# Substitutions in an antibody Fv against a FlbD family protein

The target was a putative flagellar FlbD family protein from Bacillota.

Target sequence: MIKLTKFNSQTNKKGEFVLNAEIIETIEETPDTVITLTNGKKFIVEEAMDEIVRRVMKYRRALHQF

Starting Fv, with VH and VL each numbered sequentially: VH: QVQLVQSGAEVKKPGSSVKVSCKASGGRINSLAISWVRQAPGQGLEWMGWIYAFLDEANYAQKFQGRVIITADESSNTAYMELNSLKSEDTAVYYCAKLQIIYGSITLSVHLQYFDIWGQGTMVTVSS VL: DIVLTQTPLSLPVSLGDQASISCRSSQSLDDSDGYRSLHWYLQKPGQSPKLLIYKISNRASGVPDRFSGSGSGTDFTLKISRVEAEDLGVYFCSQAAGSTSVTFGAGTKLELK

The two are predicted to dock like this:
Amino acid sequence: MIKLTKFNSQTNKKGEFVLNAEIIETIEETPDTVITLTNGKKFIVEEAMDEIVRRVMKYRRALHQF
Amino acid sequence: QVQLVQSGAEVKKPGSSVKVSCKASGGRINSLAISWVRQAPGQGLEWMGWIYAFLDEANYAQKFQGRVIITADESSNTAYMELNSLKSEDTAVYYCAKLQIIYGSITLSVHLQYFDIWGQGTMVTVSS
Amino acid sequence: DIVLTQTPLSLPVSLGDQASISCRSSQSLDDSDGYRSLHWYLQKPGQSPKLLIYKISNRASGVPDRFSGSGSGTDFTLKISRVEAEDLGVYFCSQAAGSTSVTFGAGTKLELK
Repeated sequence: MIKLTKFNSQTNKKGEFVLNAEIIETIEETPDTVITLTNGKKFIVEEAMDEIVRRVMKYRRALHQF
Repeated sequence: QVQLVQSGAEVKKPGSSVKVSCKASGGRINSLAISWVRQAPGQGLEWMGWIYAFLDEANYAQKFQGRVIITADESSNTAYMELNSLKSEDTAVYYCAKLQIIYGSITLSVHLQYFDIWGQGTMVTVSS
Repeated sequence: DIVLTQTPLSLPVSLGDQASISCRSSQSLDDSDGYRSLHWYLQKPGQSPKLLIYKISNRASGVPDRFSGSGSGTDFTLKISRVEAEDLGVYFCSQAAGSTSVTFGAGTKLELK
């Protein structure tokens, strides 16, 4: 599980949420960071592509150590 | 917005090397995929290669393999392209460009897409 | 490698004309997992290339709606509904394959009659 942030324009507040890293299929910046899940669902998040990749790699390393 | 500013024009002799710089502003060079594209006078565009320093990954077009070195320096926020063993046919304008990619998280793969921001170009003339 | 063939190589127009530029790929771009597509650049005289259309039909920031892109498979088209003086220059299509190959069409020069 990794923590990500999307902007909620109605509350003018960044909304944190937790996502299973294993269902992230693609990450792209155009220029917004868009995550596409394996089921085709898309999220626009505040984190940059390289930060998300770091979090996914950290998650995978944690699983491997146990 | 990211901007890319390149070093000035160069005149080189055959057999020498050239190193063109590409300084980024509005973003960190290590977080950018940077590509190099050249254009000989009156000709089309020719892709040379790319670097993404965050992933420690660089690839070169087959034509330039063994002659080109693409690097990035985080402390100066600058990417570089070095072309060795220069010939007269290497006379061209050399562009750096910000490369948009798709990262495949399942397959751990990078997929090149398009160039959204270009440097102003650097003329390199190779003559005796 | 995928070859991109642009036609015409030169397109003389009058201001206000509609213009149409073709790009044909040697292989279908439809079989990609969303990773392969076709893009267009404009290089105005004395300038760097600039992104015009990405992923077939999406206009880059600041590109007027008189520009439209379309196509699928091997056949792609860029259209300008009414040519203006600032549209003159060379148009390039491009595609990328994986992380090791980017190719460009030879270019189409849009110029006044």

Every structure and outcome here was computed, and none was measured.

## 1. VH position 105

The first variant changed S to Y at position 105, in CDR-H3. The serine lay against target I24, and its backbone hydrogen-bonded to the target's E25 backbone and to R60.

My read was a large predicted loss of affinity against the starting design, which remained the reference. No reliable pose emerged. With the backbone held so close to the target, a rigid aromatic ring may have had nowhere to go.

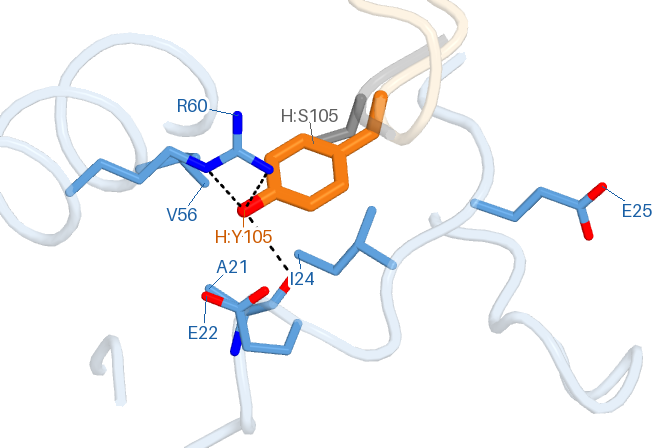
S to Y at VH position 105 near target I24, E25, V56 and R60, with the old side chain gray, the new one orange and the target blue. Each close-up shows one of several predicted models, with close polar atoms joined by dashes; the discussion ignores those that don't recur across predictions.

## 2. VH positions 101 and 106

This variant combined I to N at position 101 with I to V at position 106. VH I101 rested on target M49, and VH I106 on target I24, E25 and T38.

The pair was predicted to underperform the reference badly, with no dependable pose. Both substitutions removed nonpolar surface, a plausible cause, though I could not apportion the blame.

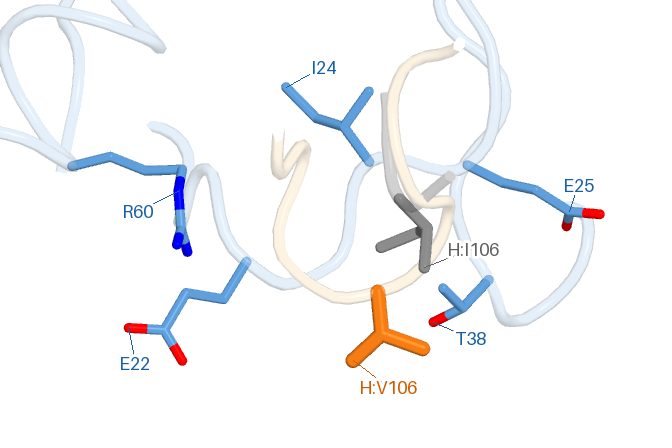
I to V at VH position 106, with target E22, I24, E25, T38 and R60.

## 3. VH position 102

Here the substitution was I to R at position 102, where the isoleucine lay across target T26 and E28.

Adding arginine was expected to make binding much weaker, and the complex could not be modelled with confidence. A nearby glutamate might seem to invite a positive charge, but the branched hydrocarbon's fit against the strand probably mattered more.

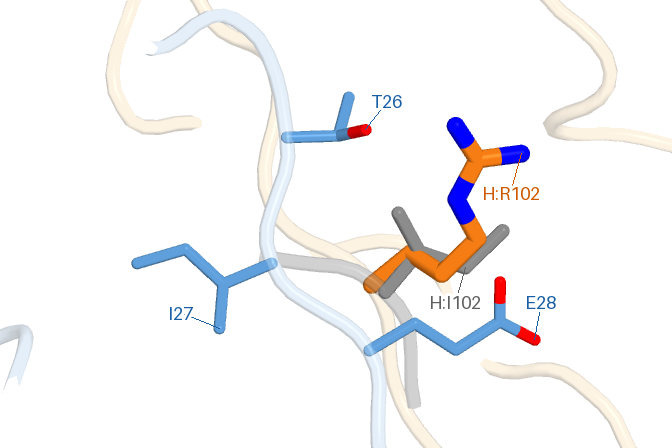
I to R at VH position 102, superposed on the reference, with target T26, I27 and E28.

## 4. VH positions 31 and 55

S to E at position 31, in CDR-H1, came with L to E at position 55, in CDR-H2. The serine hydrogen-bonded to target D50, while the leucine grazed target V53 and M57.

The computed affinity trailed the reference by a wide margin, and the pose was uncertain. One new carboxylate would have faced an aspartate and the other a hydrophobic patch, so either could have been costly.

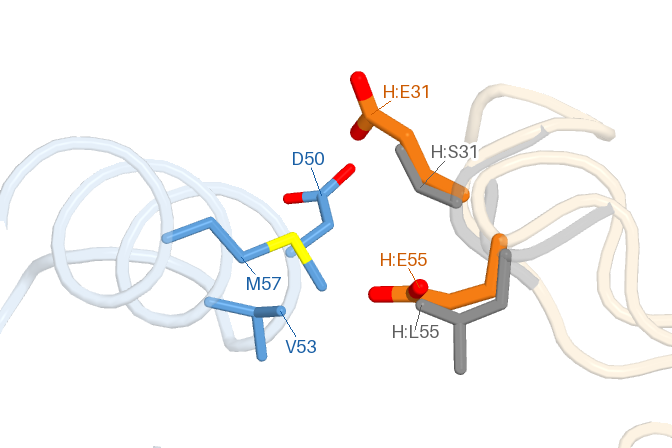
S to E at VH position 31 and L to E at 55, superposed on the reference, with target D50, V53 and M57.

## 5. VH position 31

Next came S to N at position 31 alone, again replacing the hydroxyl that bonded to target D50.

This lowered predicted affinity sharply and left no trustworthy pose. Asparagine can donate a hydrogen bond too, so I suspected that the bond depended on serine's particular reach and geometry.

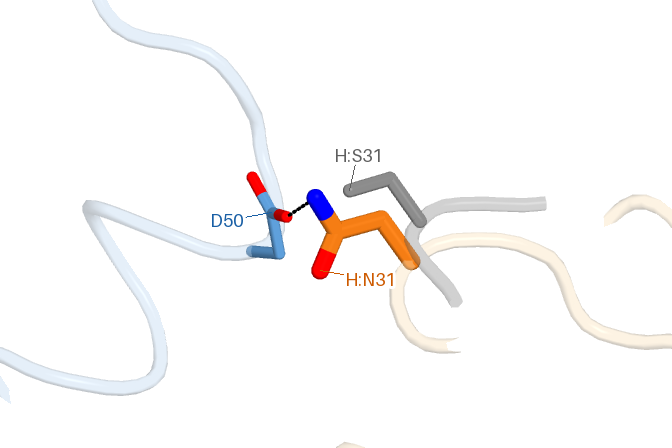
S to N at VH position 31, beside target D50.

## 6. VH position 104

This variant changed G to L at position 104, where the glycine only skimmed target E25 and T26.

Modelled binding stayed about the same, and the reference was kept. Leucine made equally little contact. Elsewhere, VH L108 settled against target R60 and VL Y35 bonded to target E25, while VH I106 left target I24. The position apparently had room for a side chain but did not reward this hydrophobic one.

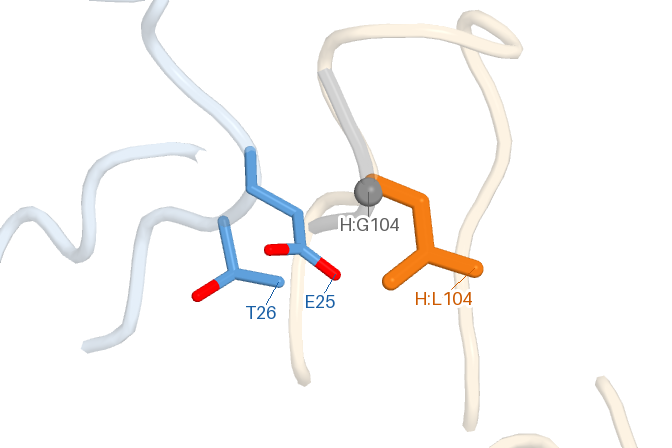
G to L at VH position 104, with target E25 and T26.

## 7. VH positions 28 and 102

R to H at position 28, in CDR-H1, was paired with I to N at position 102. The arginine brushed target D50, and the isoleucine covered target T26 and E28.

I read this as a steep drop in predicted affinity, with no convincing pose. Having seen variant 3, I suspected the loss of VH I102, although the histidine was not tested separately.

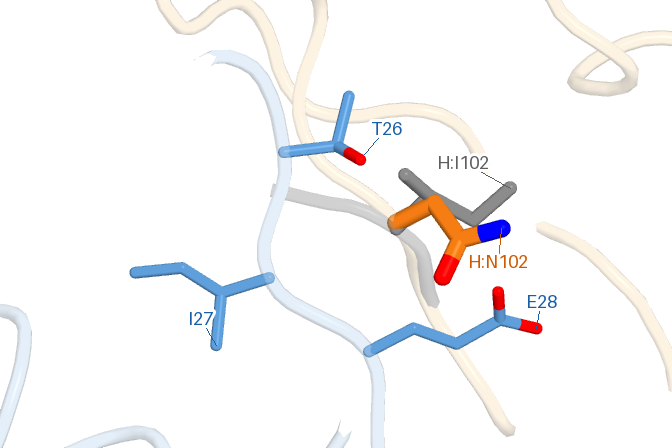
I to N at VH position 102, superposed on the reference, with target T26, I27 and E28.

## 8. VH positions 28 and 104

This variant carried R to Q at position 28 and G to N at position 104. The old residues had only glancing contacts, the arginine with target D50 and the glycine with target E25 and T26.

It outperformed the reference in predicted binding and replaced it, so both substitutions went forward. VH Q28 made no consistent contact, but VH N104 nestled against target E25 and T26. VH S105 traded its packing on target I24 for a hydrogen bond to that residue's backbone, and VH Y103 stopped packing against target I27. A small amide may have suited these polar strand residues better than leucine, though neither substitution was isolated.

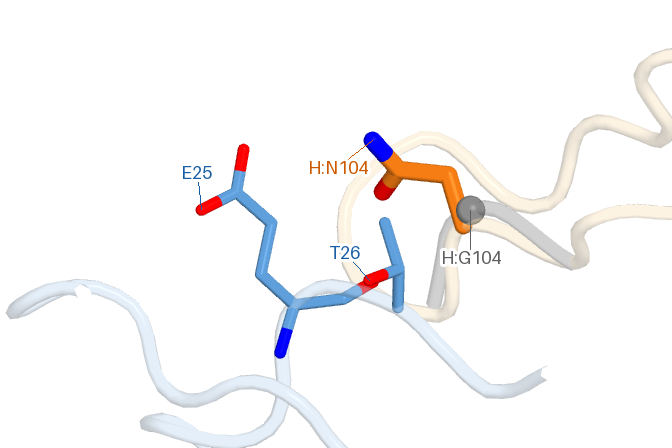
G to N at VH position 104, with target E25 and T26.

## 9. VH positions 31 and 52

S to F at position 31 accompanied Y to D at position 52, in CDR-H2. The serine bonded to target D50, and the tyrosine lightly touched target M49 and D50.

Together they were expected to weaken binding greatly, and no clear pose was found. Phenylalanine could not preserve the hydrogen bond, and the aspartate may have been repelled by target D50.

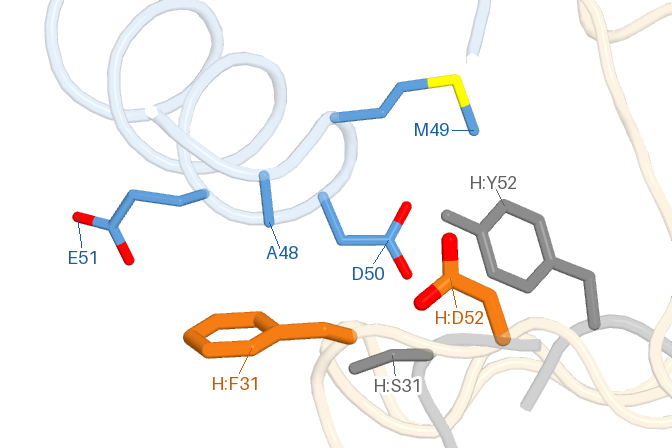
S to F at VH position 31 and Y to D at 52, with target A48, M49, D50 and E51.

## 10. VH positions 102 and 108

Here I to P at position 102 joined L to R at position 108. The isoleucine sat on target T26 and E28, while the leucine just reached target M57 and R60.

Predicted affinity fell far short of the reference, without a credible pose. Proline could have distorted the loop where it ran along the target strand, and the new arginine would have approached another positive charge.

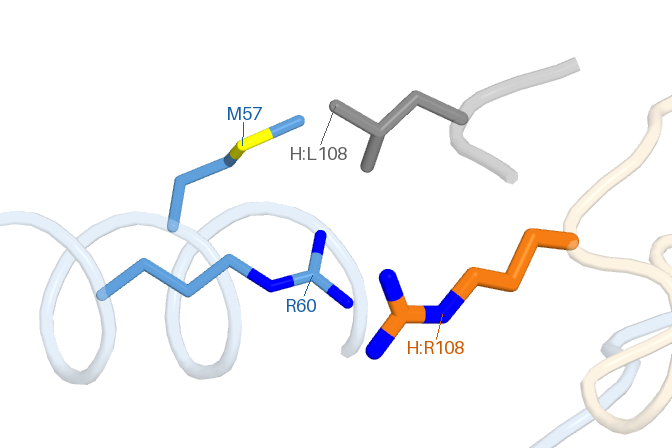
L to R at VH position 108, superposed on the reference, with target M57 and R60.

## 11. VH positions 103 and 114

The substitutions were Y to K at position 103 and Y to T at position 114. VH Y103 paired backbone to backbone with target I27 and leaned on target V53, whereas VH Y114 grazed target T30.

They reduced computed affinity drastically, and the pose was unresolved. Placing a charge against a hydrophobic helix face seemed the likelier problem, but VH Y114 might also have supported the loop.

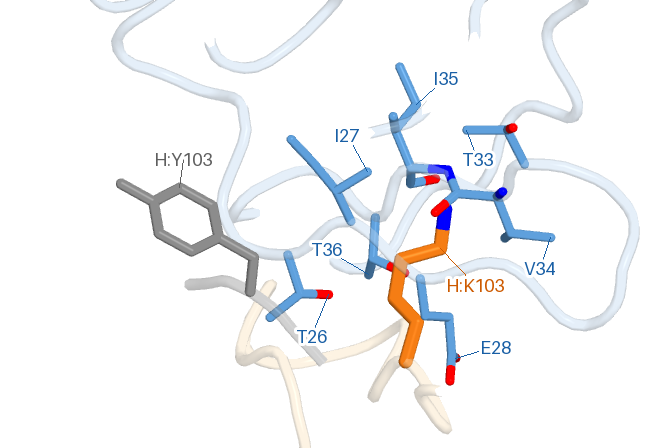
Y to K at VH position 103, superposed on the reference, with target T26 to E28 and T33 to T36.

## 12. VH positions 55 and 103

L to G at position 55 came with Y to W at position 103. The leucine made slight contact with target V53, and the tyrosine packed against that residue while bonding to the target's I27 backbone.

With both applied, the predicted hold on the target weakened. Tryptophan kept the backbone bond and spread over target I27, V53, V56 and M57, while VH G55 made no lasting contact. VH N104 lost its packing on target E25, and VH I106 on target I24. The larger ring may have displaced its neighbours, or the glycine may have loosened CDR-H2.

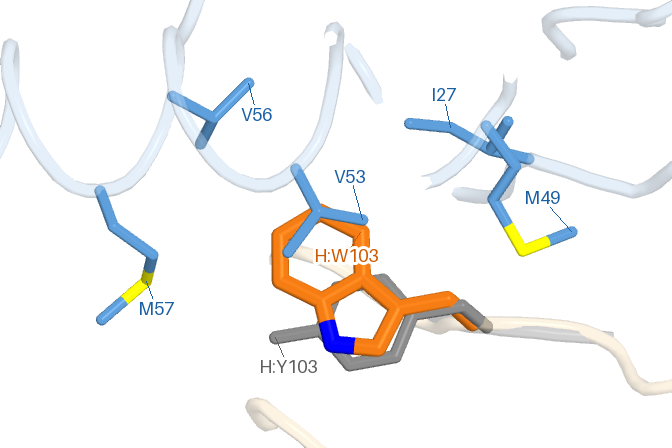
Y to W at VH position 103, with target I27, M49, V53, V56 and M57.

## 13. VH positions 31 and 52

This variant combined S to L at position 31 with Y to K at position 52. The serine supplied a hydrogen bond to target D50, and the tyrosine skirted target M49 and D50.

My read was a loss in predicted affinity. VH L31 packed against target D50, VH K52 formed a salt bridge with it, and VH L55 closed on target V53. These contacts apparently did not repay the lost hydroxyl and ring, perhaps because leucine covered a carboxylate without bonding to it.

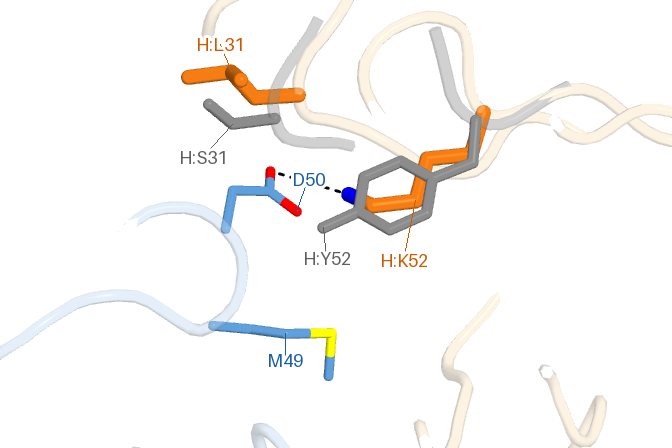
S to L at VH position 31 and Y to K at 52, with target M49 and D50.

## 14. VH positions 102 and 103

I to S at position 102 was joined by Y to V at position 103. The isoleucine lay on target T26 and E28; the tyrosine contacted target V53 and bonded to the I27 backbone.

The variant was computed to bind far less well than the reference. VH S102 hydrogen-bonded to target E28 but no longer covered T26, and VH V103 kept the backbone bond without reaching target V53. VH Q100 and S105 gained some packing, while VH N104 and I106 lost some. Shrinking adjacent side chains probably removed too much buried surface for a hydrogen bond to offset.

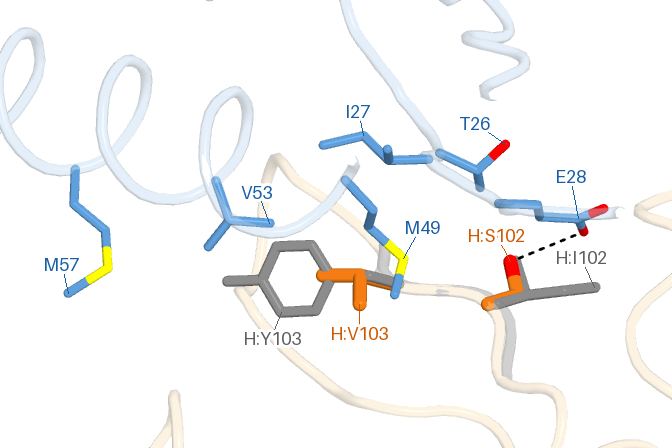
I to S at VH position 102 and Y to V at 103, with target T26, I27, E28, M49, V53 and M57.

## 15. VH position 105

The substitution was S to T at position 105. The serine bonded to the target's I24 backbone, and its own backbone bonded to target E25 and R60.

Threonine was predicted to make binding tighter, and this variant became the reference. It kept those bonds and added packing against target I27. VH Y103 also reached target M49, although VH I106 lost target I24 and T38. The extra methyl probably filled a small hydrophobic space that had not suited tyrosine.

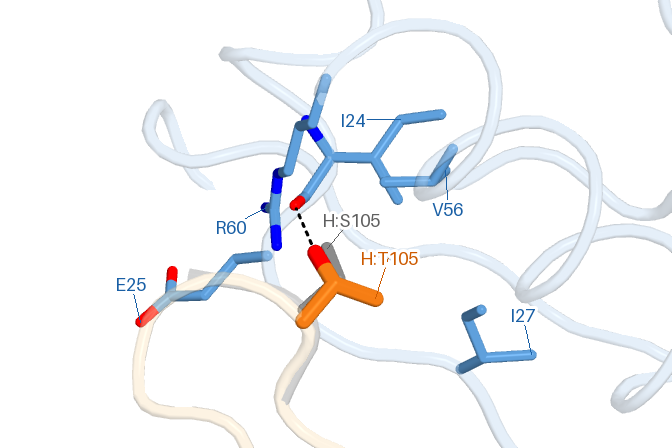
S to T at VH position 105, with target I24, E25, I27, V56 and R60.

## 16. VH positions 54 and 103

F to Y at position 54, in CDR-H2, accompanied Y to S at position 103. The phenylalanine rested on target D50, V53 and R54. The tyrosine covered target M49 and V53 and paired with the I27 backbone.

The expected affinity was far below the reference, and no firm pose emerged. Removing the ring at VH position 103 probably left a hollow, though the added hydroxyl at VH position 54 could have contributed.

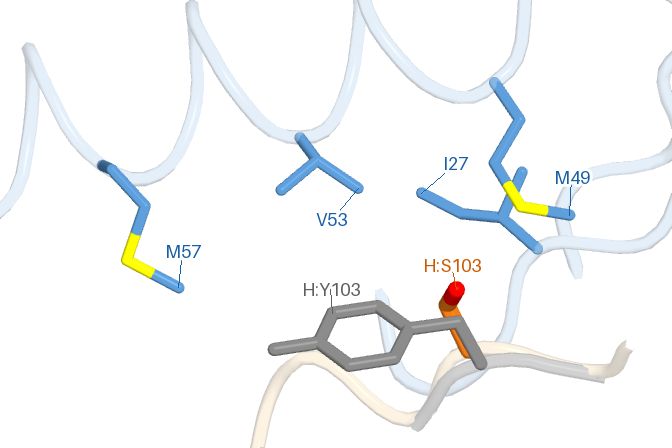
Y to S at VH position 103, with target I27, M49, V53 and M57.

## 17. VH positions 100 and 105

Q to N at position 100 was combined with T to I at position 105. The glutamine bonded to the target's E29 backbone. The threonine touched target I27 and hydrogen-bonded to I24, E25 and R60.

The pair raised predicted affinity and was carried forward as the reference. VH N100 retained its bond and also packed against target E28. VH I105 gave up the I24 bond and I27 contact but kept its backbone bonds, and it nestled among target I24, E25, V53, V56 and M57. VH I106 regained target I24. Filling the hydrophobic groove between strand and helix seemed a likely benefit, but I could not separate it from the asparagine's effect.

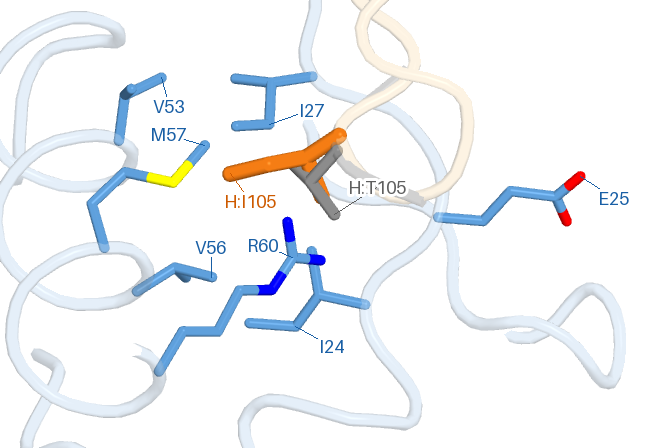
T to I at VH position 105, with target I24, E25, I27, V53, V56, M57 and R60.

## 18. VH position 52

This variant changed Y to R at position 52, where the tyrosine now packed against target M49.

With arginine in place, modelled binding weakened, and the reference stood. VH R52 formed a salt bridge with target D50, but the ring's contact with M49 was gone, VH S31 lost its bond to D50, and VH F54 slipped off target V53. As with lysine in variant 13, the ion pair seemed a poor exchange for what it replaced.

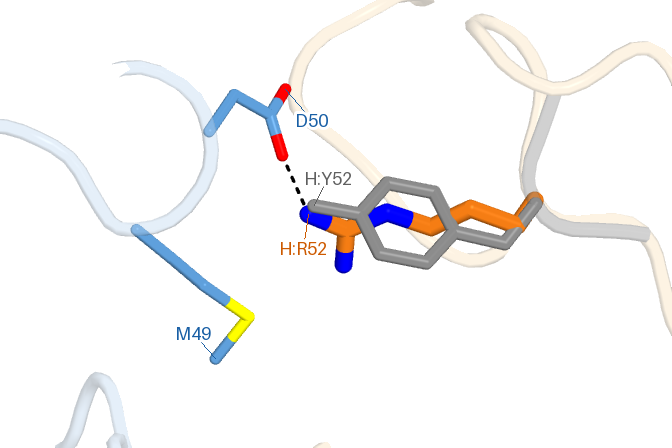
Y to R at VH position 52, with target M49 and D50.

## The final design

Variant 17 was the best overall, with a confidently modelled interface and predicted binding far stronger than at the start. Its net changes, all in VH, were R to Q at position 28, Q to N at position 100, G to N at position 104 and S to I at position 105.

Final sequence: VH: QVQLVQSGAEVKKPGSSVKVSCKASGGQINSLAISWVRQAPGQGLEWMGWIYAFLDEANYAQKFQGRVIITADESSNTAYMELNSLKSEDTAVYYCAKLNIIYNIITLSVHLQYFDIWGQGTMVTVSS VL: DIVLTQTPLSLPVSLGDQASISCRSSQSLDDSDGYRSLHWYLQKPGQSPKLLIYKISNRASGVPDRFSGSGSGTDFTLKISRVEAEDLGVYFCSQAAGSTSVTFGAGTKLELK

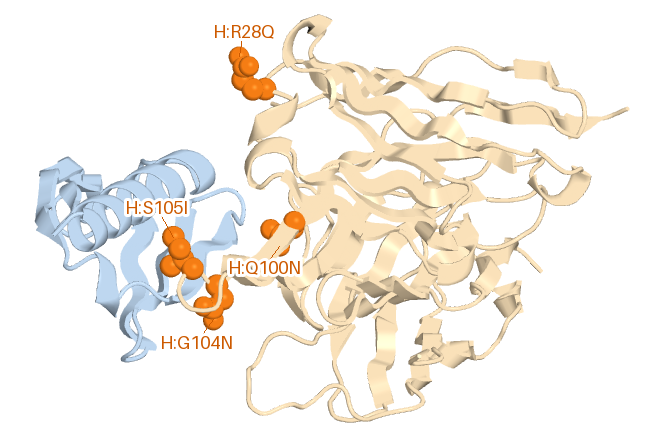
The whole final complex, with the target pale blue, the binder pale orange and side chains that differ from the start as orange spheres.

## What this target wanted

The predictions favored a CDR-H3 running along the target's E25 to E29 strand, anchored by the backbones of VH positions 103 and 105, with side chains reaching the neighbouring helix. VH position 105 did best with a branched residue, threonine or, alongside VH N100, isoleucine. They also favored keeping isoleucine at VH position 102 and tyrosine at 103, although the latter was only replaced in pairs. Small amides at VH positions 100 and 104 belonged to improved variants, each with a partner substitution.

Around the helix, the preferred design kept VH S31 bonded to target D50, with VH Y52, F54 and I101 covering target M49 and V53. VH I106 lay on target I24 and E25, while the unvaried VL Y35 and K55 met target T26 and E28.

The predictions argued against tyrosine at VH position 105, replacing VH S31, and trading packed side chains for charged or small polar ones. Despite the target's many acidic residues, no variant that added lysine or arginine improved predicted binding.